How does a binder cover a patch of leucines and valine while also satisfying the hydroxyls, charges and backbone groups around it? That is the problem posed by this mostly helical site on an anti-sigma factor antagonist from Actinomycetota, and the binder here is a nanobody. All structures and outcomes below come from computation, and none has been measured in an experiment.

The target sequence is: MRDTASKLDPTPVPPNVHSHLRVEVRSEPRATVLAVSGELDLASSPALEEALERVRESDPATLILDLRELVFIDSTGLSVLVKADQRARETGKRFGLVNGPSQVQRLLVLTGLTERLTMADTPEELLSGD

The starting nanobody is: EVQLVESGGGLVQPGRSLTLSCAASGFTFSIIYMGWYRQAPGKQRELVAAILDDITNYADSVKGRFTISRDNAKNSIYLQMNSLRPEDTALYYCAARALGSSKTYWGQGTQVTVSS

Co-folded model of the target and the binder:
């Protein structure tokens, strides 16, 4: 195995750059669903965190994060998912994810998150199980 | 240059304990993920234990026997392995990811052999 560190210095990114991530919130009878599309990374993670905070105000018993349209996730994005799961565990709520494309799933497997997170291929599967 | 250096492997008898160490250097951003993986001959590399931010995660096969810990000041993690079994025999790798990075960095591995 051979890895190299990035040689690029980070360029400062202006605040409020959201052009590559969209979060759509749907309140349904059995769950609140956040559908995430685009790229979830250092620059865009605050947008998802903000959406999760707004959903927390309604305190849903079941929260579903739909990753089917997510094309990229980095370590910052993973941290957001883990924190959402931990919050649900601490408050006795259900939290589940709909599986994304293979490049996203490979990172979840590599980091062991598929063994921690509740995941399924469709929202209906998450709601049909216990 | 980014480096991960494992140490602490060796030959031990079943039921004994061993502590692995991994030190990270050369990162320019905070390390938010560190983990231990292992690979036995003919098997795929598997996660053993990891810390993402301050949340720990363990493979089911090691829960209750292994403990991961981190010293943020030294960018180091440790794996305390208790009640070792022959099936824990493997090359143990350290891995790390920095804030905002899409890249996983790997160490060279340290061998753990559990045998009578």
């Amino acid at each position: 195995m051979r890895d190299t560190a990035s040689k690029l210095d980070p360029t400062p990114v202006p605040p409020n750059v959201h052009s590559h991530l969209r979060v759509e919130v749907r309140s349904e009878p059995r769950a609140t669903v956040l559908a995430v599309s685009g790229e979830l990374d250092l620059a865009s993670s605050p947008a998802l965190e903000e959406a999760l905070e707004r959903v927390r105000e309604s305190d849903p018993a079941t929260l579903i994060l739909d990753l089917r349209e997510l094309v990229f996730i980095d370590s910052t994005g993973l941290s957001v998912l883990v924190k959402a799961d931990q919050r649900a565990r601490e408050t006795g709520k259900r939290f589940g994810l709909v599986n994304g494309p293979s490049q996203v799933q490979r990172l979840l497997v590599l980091t062991g998150l598929t063994e921690r997170l509740t995941m399924a291929d469709t929202p209906e599967e998450l709601l049909s199980g216990d | 240059e980014v480096q991960l250096v494992e140490s602490g492997g060796g030959l031990v008898q079943p039921g004994r304990s061993l502590t692995l160490s991994c030190a990270a250097s050369g990162f320019t951003f905070s390390i938010i993920y560190m983990g231990w993986y292992r690979q036995a001959p003919g098997k795929q590399r598997e996660l053993v234990a990891a810390i993402l931010d301050d949340i720990t995660n363990y493979a089911d096969s090691v829960k209750g026997r292994f403990t991961i810990s981190r010293d943020n000041a030294k960018n180091s993690i440790y794996l305390q392995m208790n009640s070792l079994r022959p099936e824990d025999t493997a090359l143990y790798y350290c891995a790390a990811r920095a804030l905002g990075s899409s890249k996983t960095y790997w160490g060279q591995g340290t061998q753990v052999t559990v045998s009578s």

How should the binder replacement Arg97Ile be categorised: affinity-enhancing, affinity-reducing or neutral?

It is predicted to be strongly affinity-enhancing, and the candidate becomes the running best. In CDR3, Arg97 rests against the target's Leu107, whereas isoleucine meets Ser75. Binder Leu52 also gains contact with target Leu113, and binder Asp53 and Ile55 with target Lys83. Removing a long, charged side chain from beside a hydrophobic patch plausibly lets the surfaces settle closer.

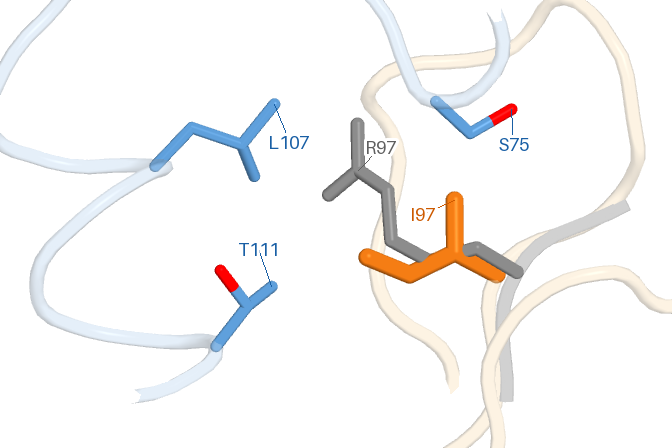
Arg97Ile is shown with the old side chain gray, the new one orange, and target Ser75, Leu107 and Thr111 blue. These views use one predicted model apiece and draw its polar contacts as dashes; the text follows the consensus of the predictions, so the two can differ.

Are Ile32Asn, Ile55Glu and Ser101His together likely to harm binding?

Yes, the prediction is that they do. Asn32 in CDR1 hydrogen-bonds to target Ser75 and Ser79, and His101 in CDR3 keeps a backbone bond to Ser75. Glu55 in CDR2 trades contact with target Lys83 and Gln86 for a salt bridge to Arg116, while binder Asp53 loses its bridge to Lys83. The new polar bonds apparently fail to repay the losses.

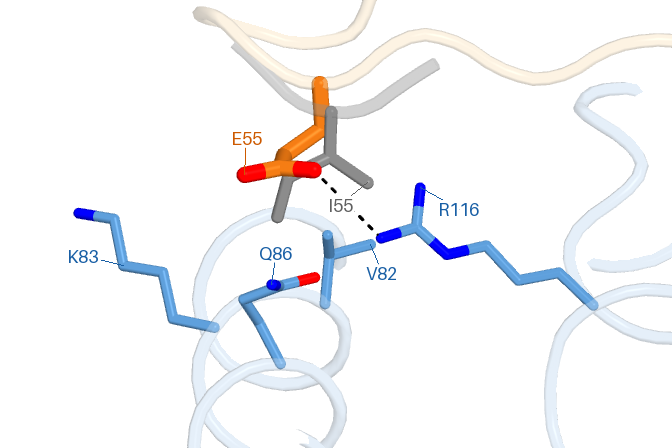
Ile55Glu is shown with target Val82, Lys83, Gln86 and Arg116.

True or false: Ile55Asn, Asn57Leu and Ser101Arg make the nanobody a weaker binder?

True, it is predicted to become much weaker. Ile55 spans target Val82, Lys83 and Gln86, but asparagine retains only Val82. In CDR2, Leu57 lies against target Arg116 and gives up the hydrogen bond to the Gly112 backbone. Arg101 preserves the backbone bonds to target Ser75, so the visible losses centre on CDR2.

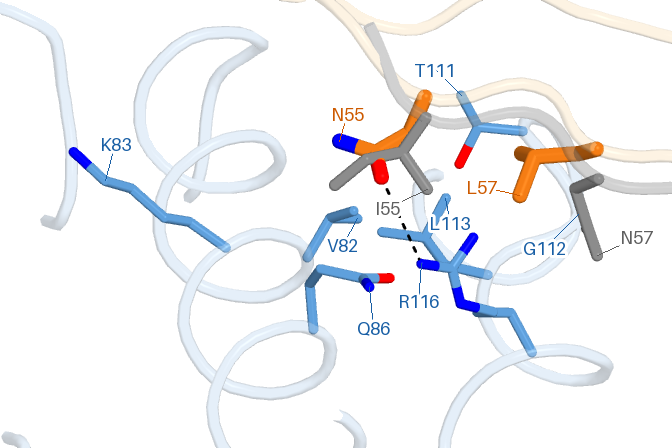
Ile55Asn and Asn57Leu appear with target residues including Val82, Lys83, Gln86, Gly112 and Arg116.

What do Tyr33Gln, Asp53Ile and Ser102Leu do to binding?

They sharply weaken predicted binding. In the running best, Tyr33 in CDR1 touches target Thr111, Asp53 in CDR2 bonds to Ser79 and Lys83, and Ser102 in CDR3 meets Phe72 and Asp74. The candidate cannot be placed reliably on the target, so its contacts are unknown, though isoleucine cannot reproduce aspartate's salt bridge.

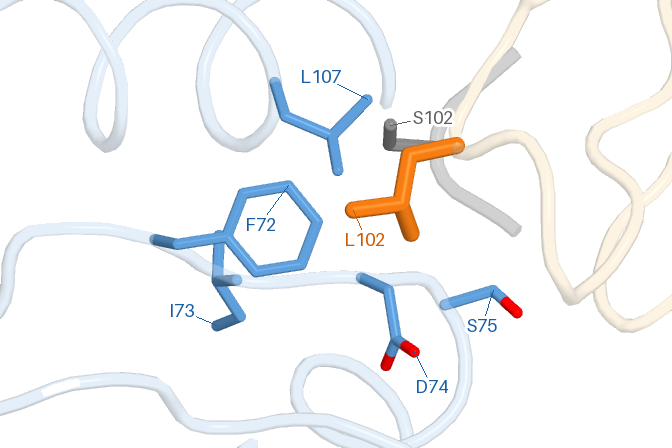
Ser102Leu is laid onto the earlier design's pose beside target Phe72, Asp74 and Leu107.

Where does Ile97Lys stand relative to the running best?

It stands far behind in predicted binding. Isoleucine sits against target Ser75, while the lysine candidate yields no trustworthy arrangement. Since arginine also fares much worse than isoleucine, this position seems to disfavor long, positively charged side chains.

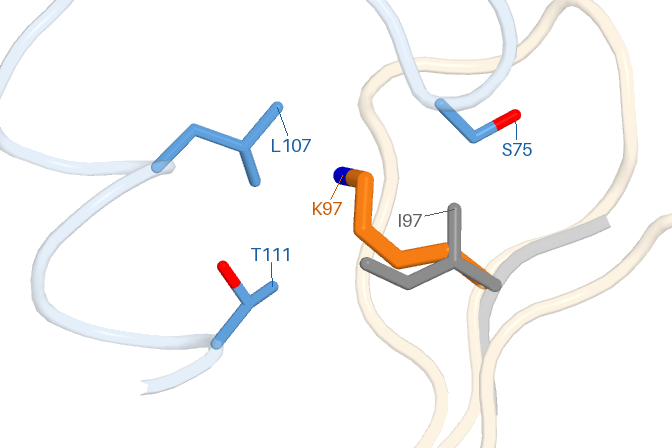
Ile97Lys is laid onto the earlier design's pose beside target Ser75, Leu107 and Thr111.

Is the combination of Ile32Leu, Thr56Pro and Thr104Ala affinity-enhancing, affinity-reducing or neutral?

It is computed to be affinity-enhancing, and all three replacements join Ile97 in the running best. Leu32 still touches target Ser75, and Ala104 in CDR3 only grazes target Leu110, where threonine makes fuller contact. Pro56 in CDR2 keeps the backbone hydrogen bond to target Arg116, which binder Asn57 now touches too. Proline may steady the loop, but its contribution cannot be separated from the others.

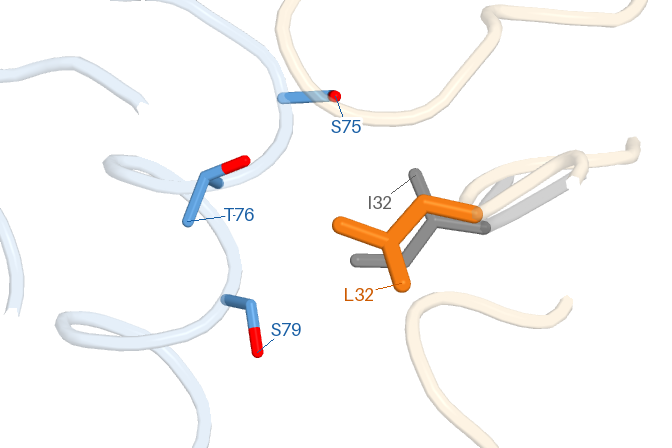
Ile32Leu is shown with target Ser75, Thr76 and Ser79.

Is Leu32Asp likely to be harmful to binding?

Yes, harm is expected. Aspartate keeps the contact with target Ser75 and adds a hydrogen bond to it. However, binder Gly100 loses its backbone bond to target Thr76, and binder Asp53 fits less closely against Ser79 and Lys83. Partly burying a charge may cost more than the new bond returns.

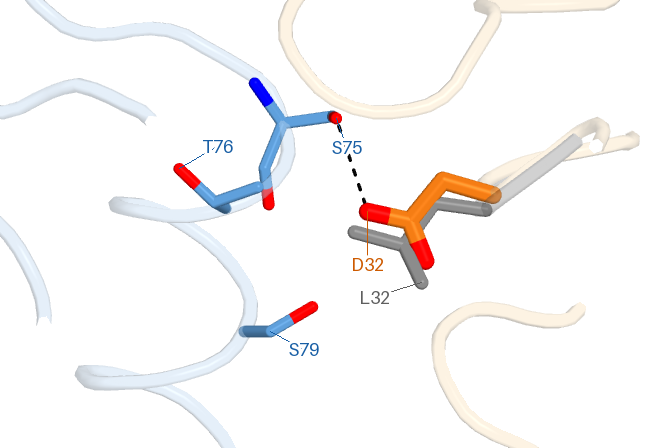
Leu32Asp is shown with target Ser75, Thr76 and Ser79.

True or false: Tyr33Glu, Asp53Tyr and Ile55Leu weaken the binder?

True, modelled binding becomes far weaker. The original residues cover target Thr111 and the helix face from Ser79 to Gln86, but no dependable placement emerges for their successors. This is another large setback involving both Tyr33 and Asp53, which suggests that at least one matters without showing which.

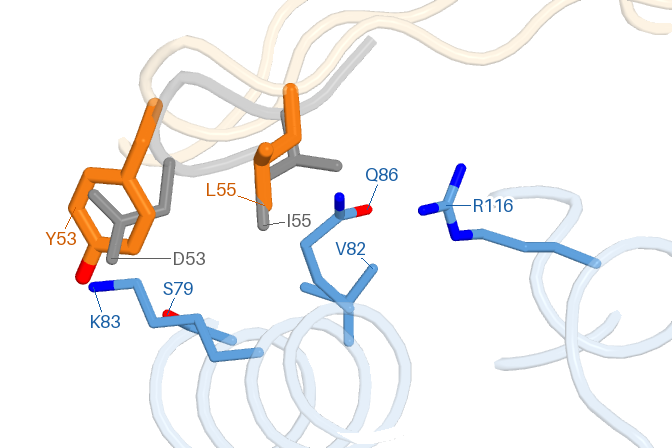
Ile55Leu and Asp53Tyr are laid onto the earlier design's pose near target Ser79, Val82, Lys83 and Gln86.

What does Asn57Leu alone do to binding?

Nothing notable: predicted binding holds steady, and the running best keeps asparagine. Leucine loses the hydrogen bond to the target's Gly112 backbone but stays against Arg116, while binder Tyr33 gains a bond to the backbone of target Thr111. The earlier setback that includes Asn57Leu therefore probably owes more to Ile55Asn or Ser101Arg, although the surrounding design differs.

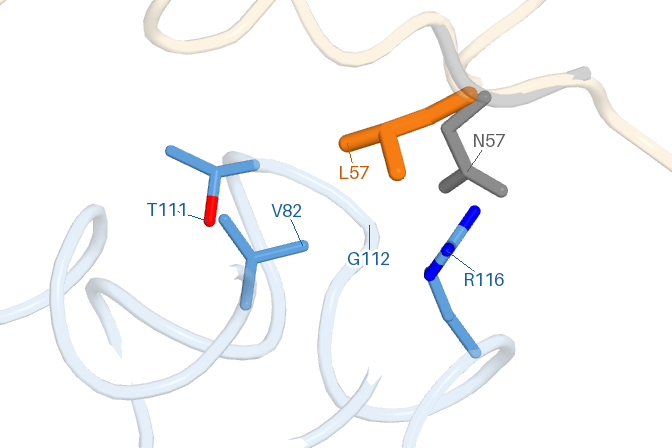
Asn57Leu is shown with target Val82, Thr111, Gly112 and Arg116.

Where does a candidate with Leu32Trp, Ile55Tyr and Ala104Ser stand against the running best?

It is predicted to fall far behind. Trp32 reaches beyond target Ser75 to Leu78 and Ser79, while binder Leu52 and Asp53 lose their snug fit against Ser79. Tyr55 loses contact with target Lys83, and Ser104, like alanine, only brushes Leu110. The bulky rings may crowd CDR2 away from the helix.

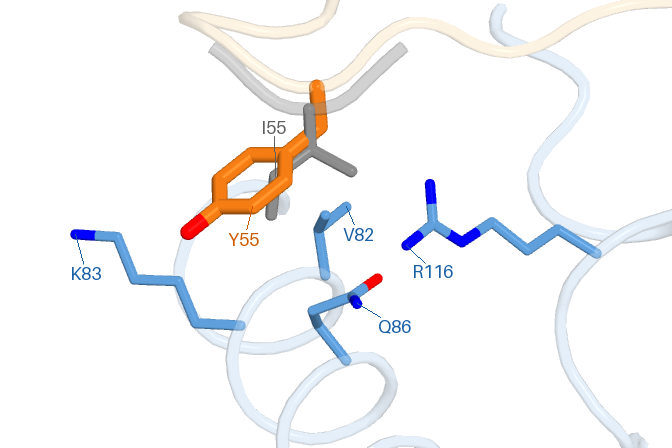
Ile55Tyr is shown with target Val82, Lys83, Gln86 and Arg116.

Which category fits Pro56Thr, Ile97Leu and Leu99Tyr: affinity-enhancing, affinity-reducing or neutral?

The prediction is affinity-reducing. Thr56 keeps the backbone bond to target Arg116. Leu97 presses on target Ser75 and Leu107, which Ile97 only skims in the running best, and Tyr99 in CDR3 adds target Thr76 to its Leu42 contact. These gains do not explain the result, but binder Gly100 again loses its bond to Thr76, and removing proline may loosen CDR2.

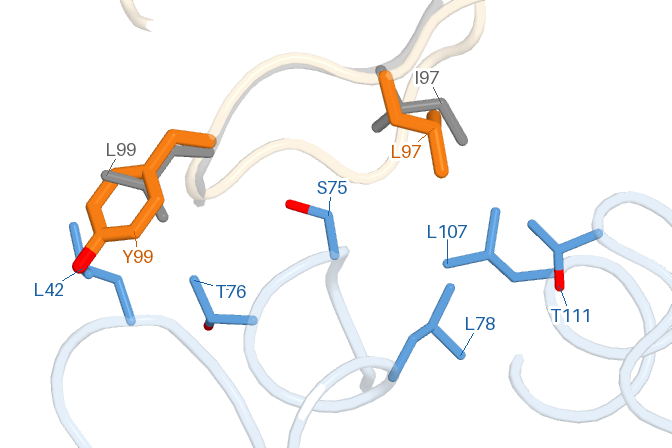
Ile97Leu and Leu99Tyr appear with target residues including Leu42, Ser75, Thr76 and Leu107.

Are Tyr33Trp, Ala98Gly and Leu99Lys likely to harm binding?

No, they are predicted to be neutral, and they are not carried forward. Trp33 stays against target Thr111 and adds a hydrogen bond to its backbone. Gly98 in CDR3 keeps the backbone bond to target Ser75. Lys99 still touches target Leu42, perhaps because its hydrocarbon stem can stand in for leucine.

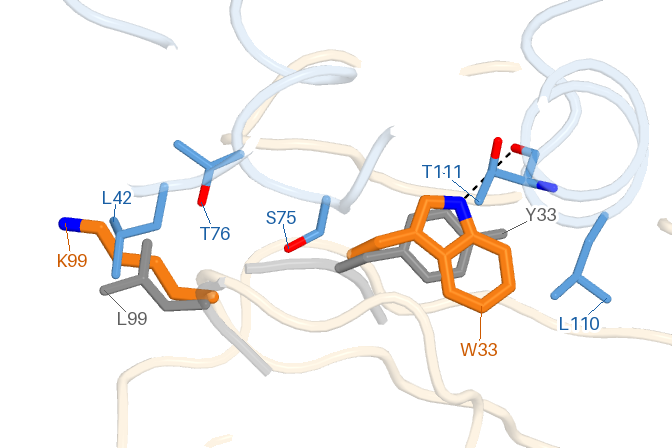
Leu99Lys and Tyr33Trp appear with target residues including Leu42, Leu110 and Thr111.

True or false: Asp53Ser, Ile97Leu and Gly100Tyr give a weaker binder?

True, a much weaker one is predicted. Ser53 keeps the hydrogen bond to target Ser79 but loses the salt bridge to Lys83, and Leu97 again meets target Ser75 and Leu107. Tyr100 in CDR3 touches target Leu42 in place of glycine's backbone bonds to Ser75 and Thr76. Binder Ser101 and Pro56 lose their backbone bonds as well. Glycine may permit a loop shape that tyrosine cannot adopt, though the missing charge could matter as much.

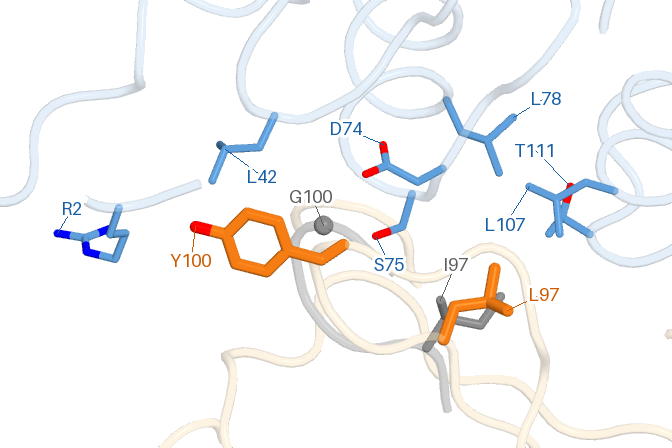
Gly100Tyr and Ile97Leu appear with target residues including Leu42, Asp74, Ser75 and Leu107.

What happens to binding with Phe29Ser, Leu32Phe and Asn57Val?

Computed binding weakens greatly. Like tryptophan, Phe32 spreads onto target Leu78 and Ser79, and binder Leu52 loses contact with both, again suggesting crowding. Val57 stays against target Arg116 without bonding to Gly112. Position 29 in CDR1 makes no consistent target contact before or after, so any effect there is probably indirect.

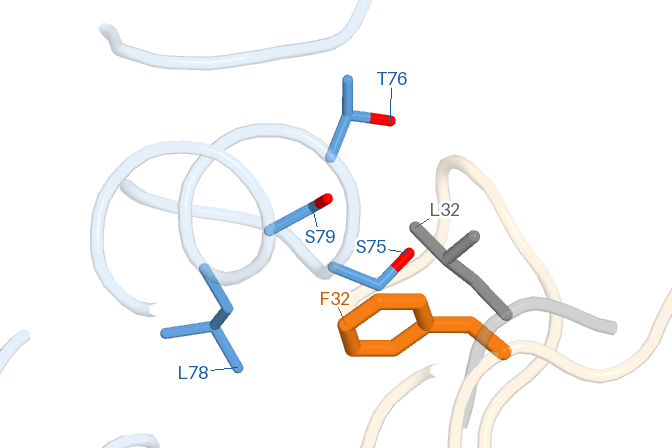
Leu32Phe is shown with target Ser75, Thr76, Leu78 and Ser79.

Where do Ala98Ser, Ser102Leu and Ala104Thr leave the candidate relative to the running best?

They leave it far behind in modelled binding. Ser98 keeps the backbone bond to target Ser75, and Thr104 restores contact with target Leu110. Leu102 still touches target Phe72 but exchanges Asp74 for Leu107, while binder Ser101 loses part of its hydrogen bonding to Ser75. Both candidates carrying Ser102Leu fare poorly, hinting that leucine disturbs this loop, but neither isolates it.

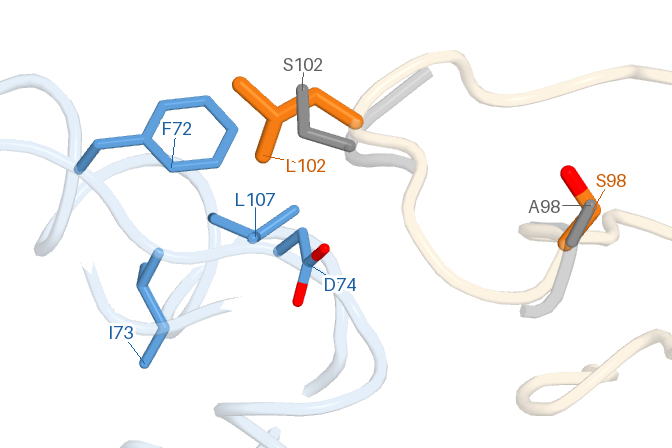
Ser102Leu and Ala98Ser are shown with target Phe72, Ile73, Asp74 and Leu107.

Which design comes out best overall?

It is the one carrying Ile32Leu, Thr56Pro, Arg97Ile and Thr104Ala. Its interface is modelled with confidence, and it is predicted to bind far better than the starting nanobody.

Its sequence is: EVQLVESGGGLVQPGRSLTLSCAASGFTFSILYMGWYRQAPGKQRELVAAILDDIPNYADSVKGRFTISRDNAKNSIYLQMNSLRPEDTALYYCAAIALGSSKAYWGQGTQVTVSS

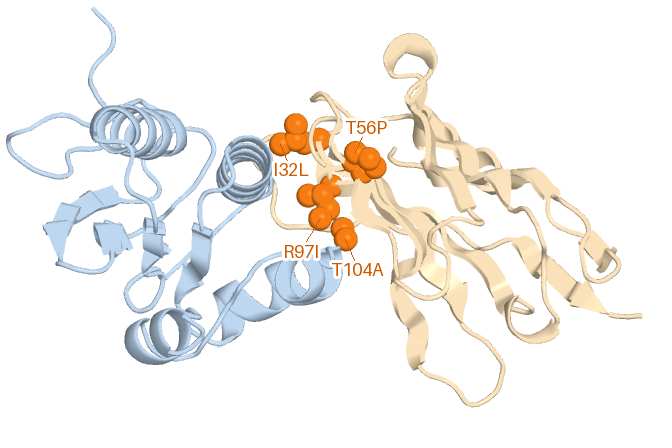
The whole complex shows the target in pale blue and the binder in pale orange, with side chains that differ from the start as orange spheres.

What does this target want from a binder?

The predictions most clearly favor isoleucine over arginine or lysine at binder position 97. They also favor a CDR3 whose backbone at positions 98, 100 and 101 bonds to the target's Ser75 and Thr76 region, probably helped by glycine at 100 and a small serine at 102. In CDR2, the favored pattern is hydrophobic Leu52 and Ile55 around target Val82, with acidic Asp53 pairing with target Ser79 and Lys83, and Pro56 bonding through its backbone to Arg116. An aromatic residue at binder position 33 covers target Thr111, while framework Tyr37 and Trp106 cover target Leu110.

At binder position 32, the predictions favor a medium aliphatic side chain over aspartate and, less certainly, over large rings. Positions 57 and 99 appear more tolerant, accepting leucine and lysine respectively. Above all, they disfavor new contacts that come at the expense of CDR3's backbone bonds or CDR2's fit against the helix.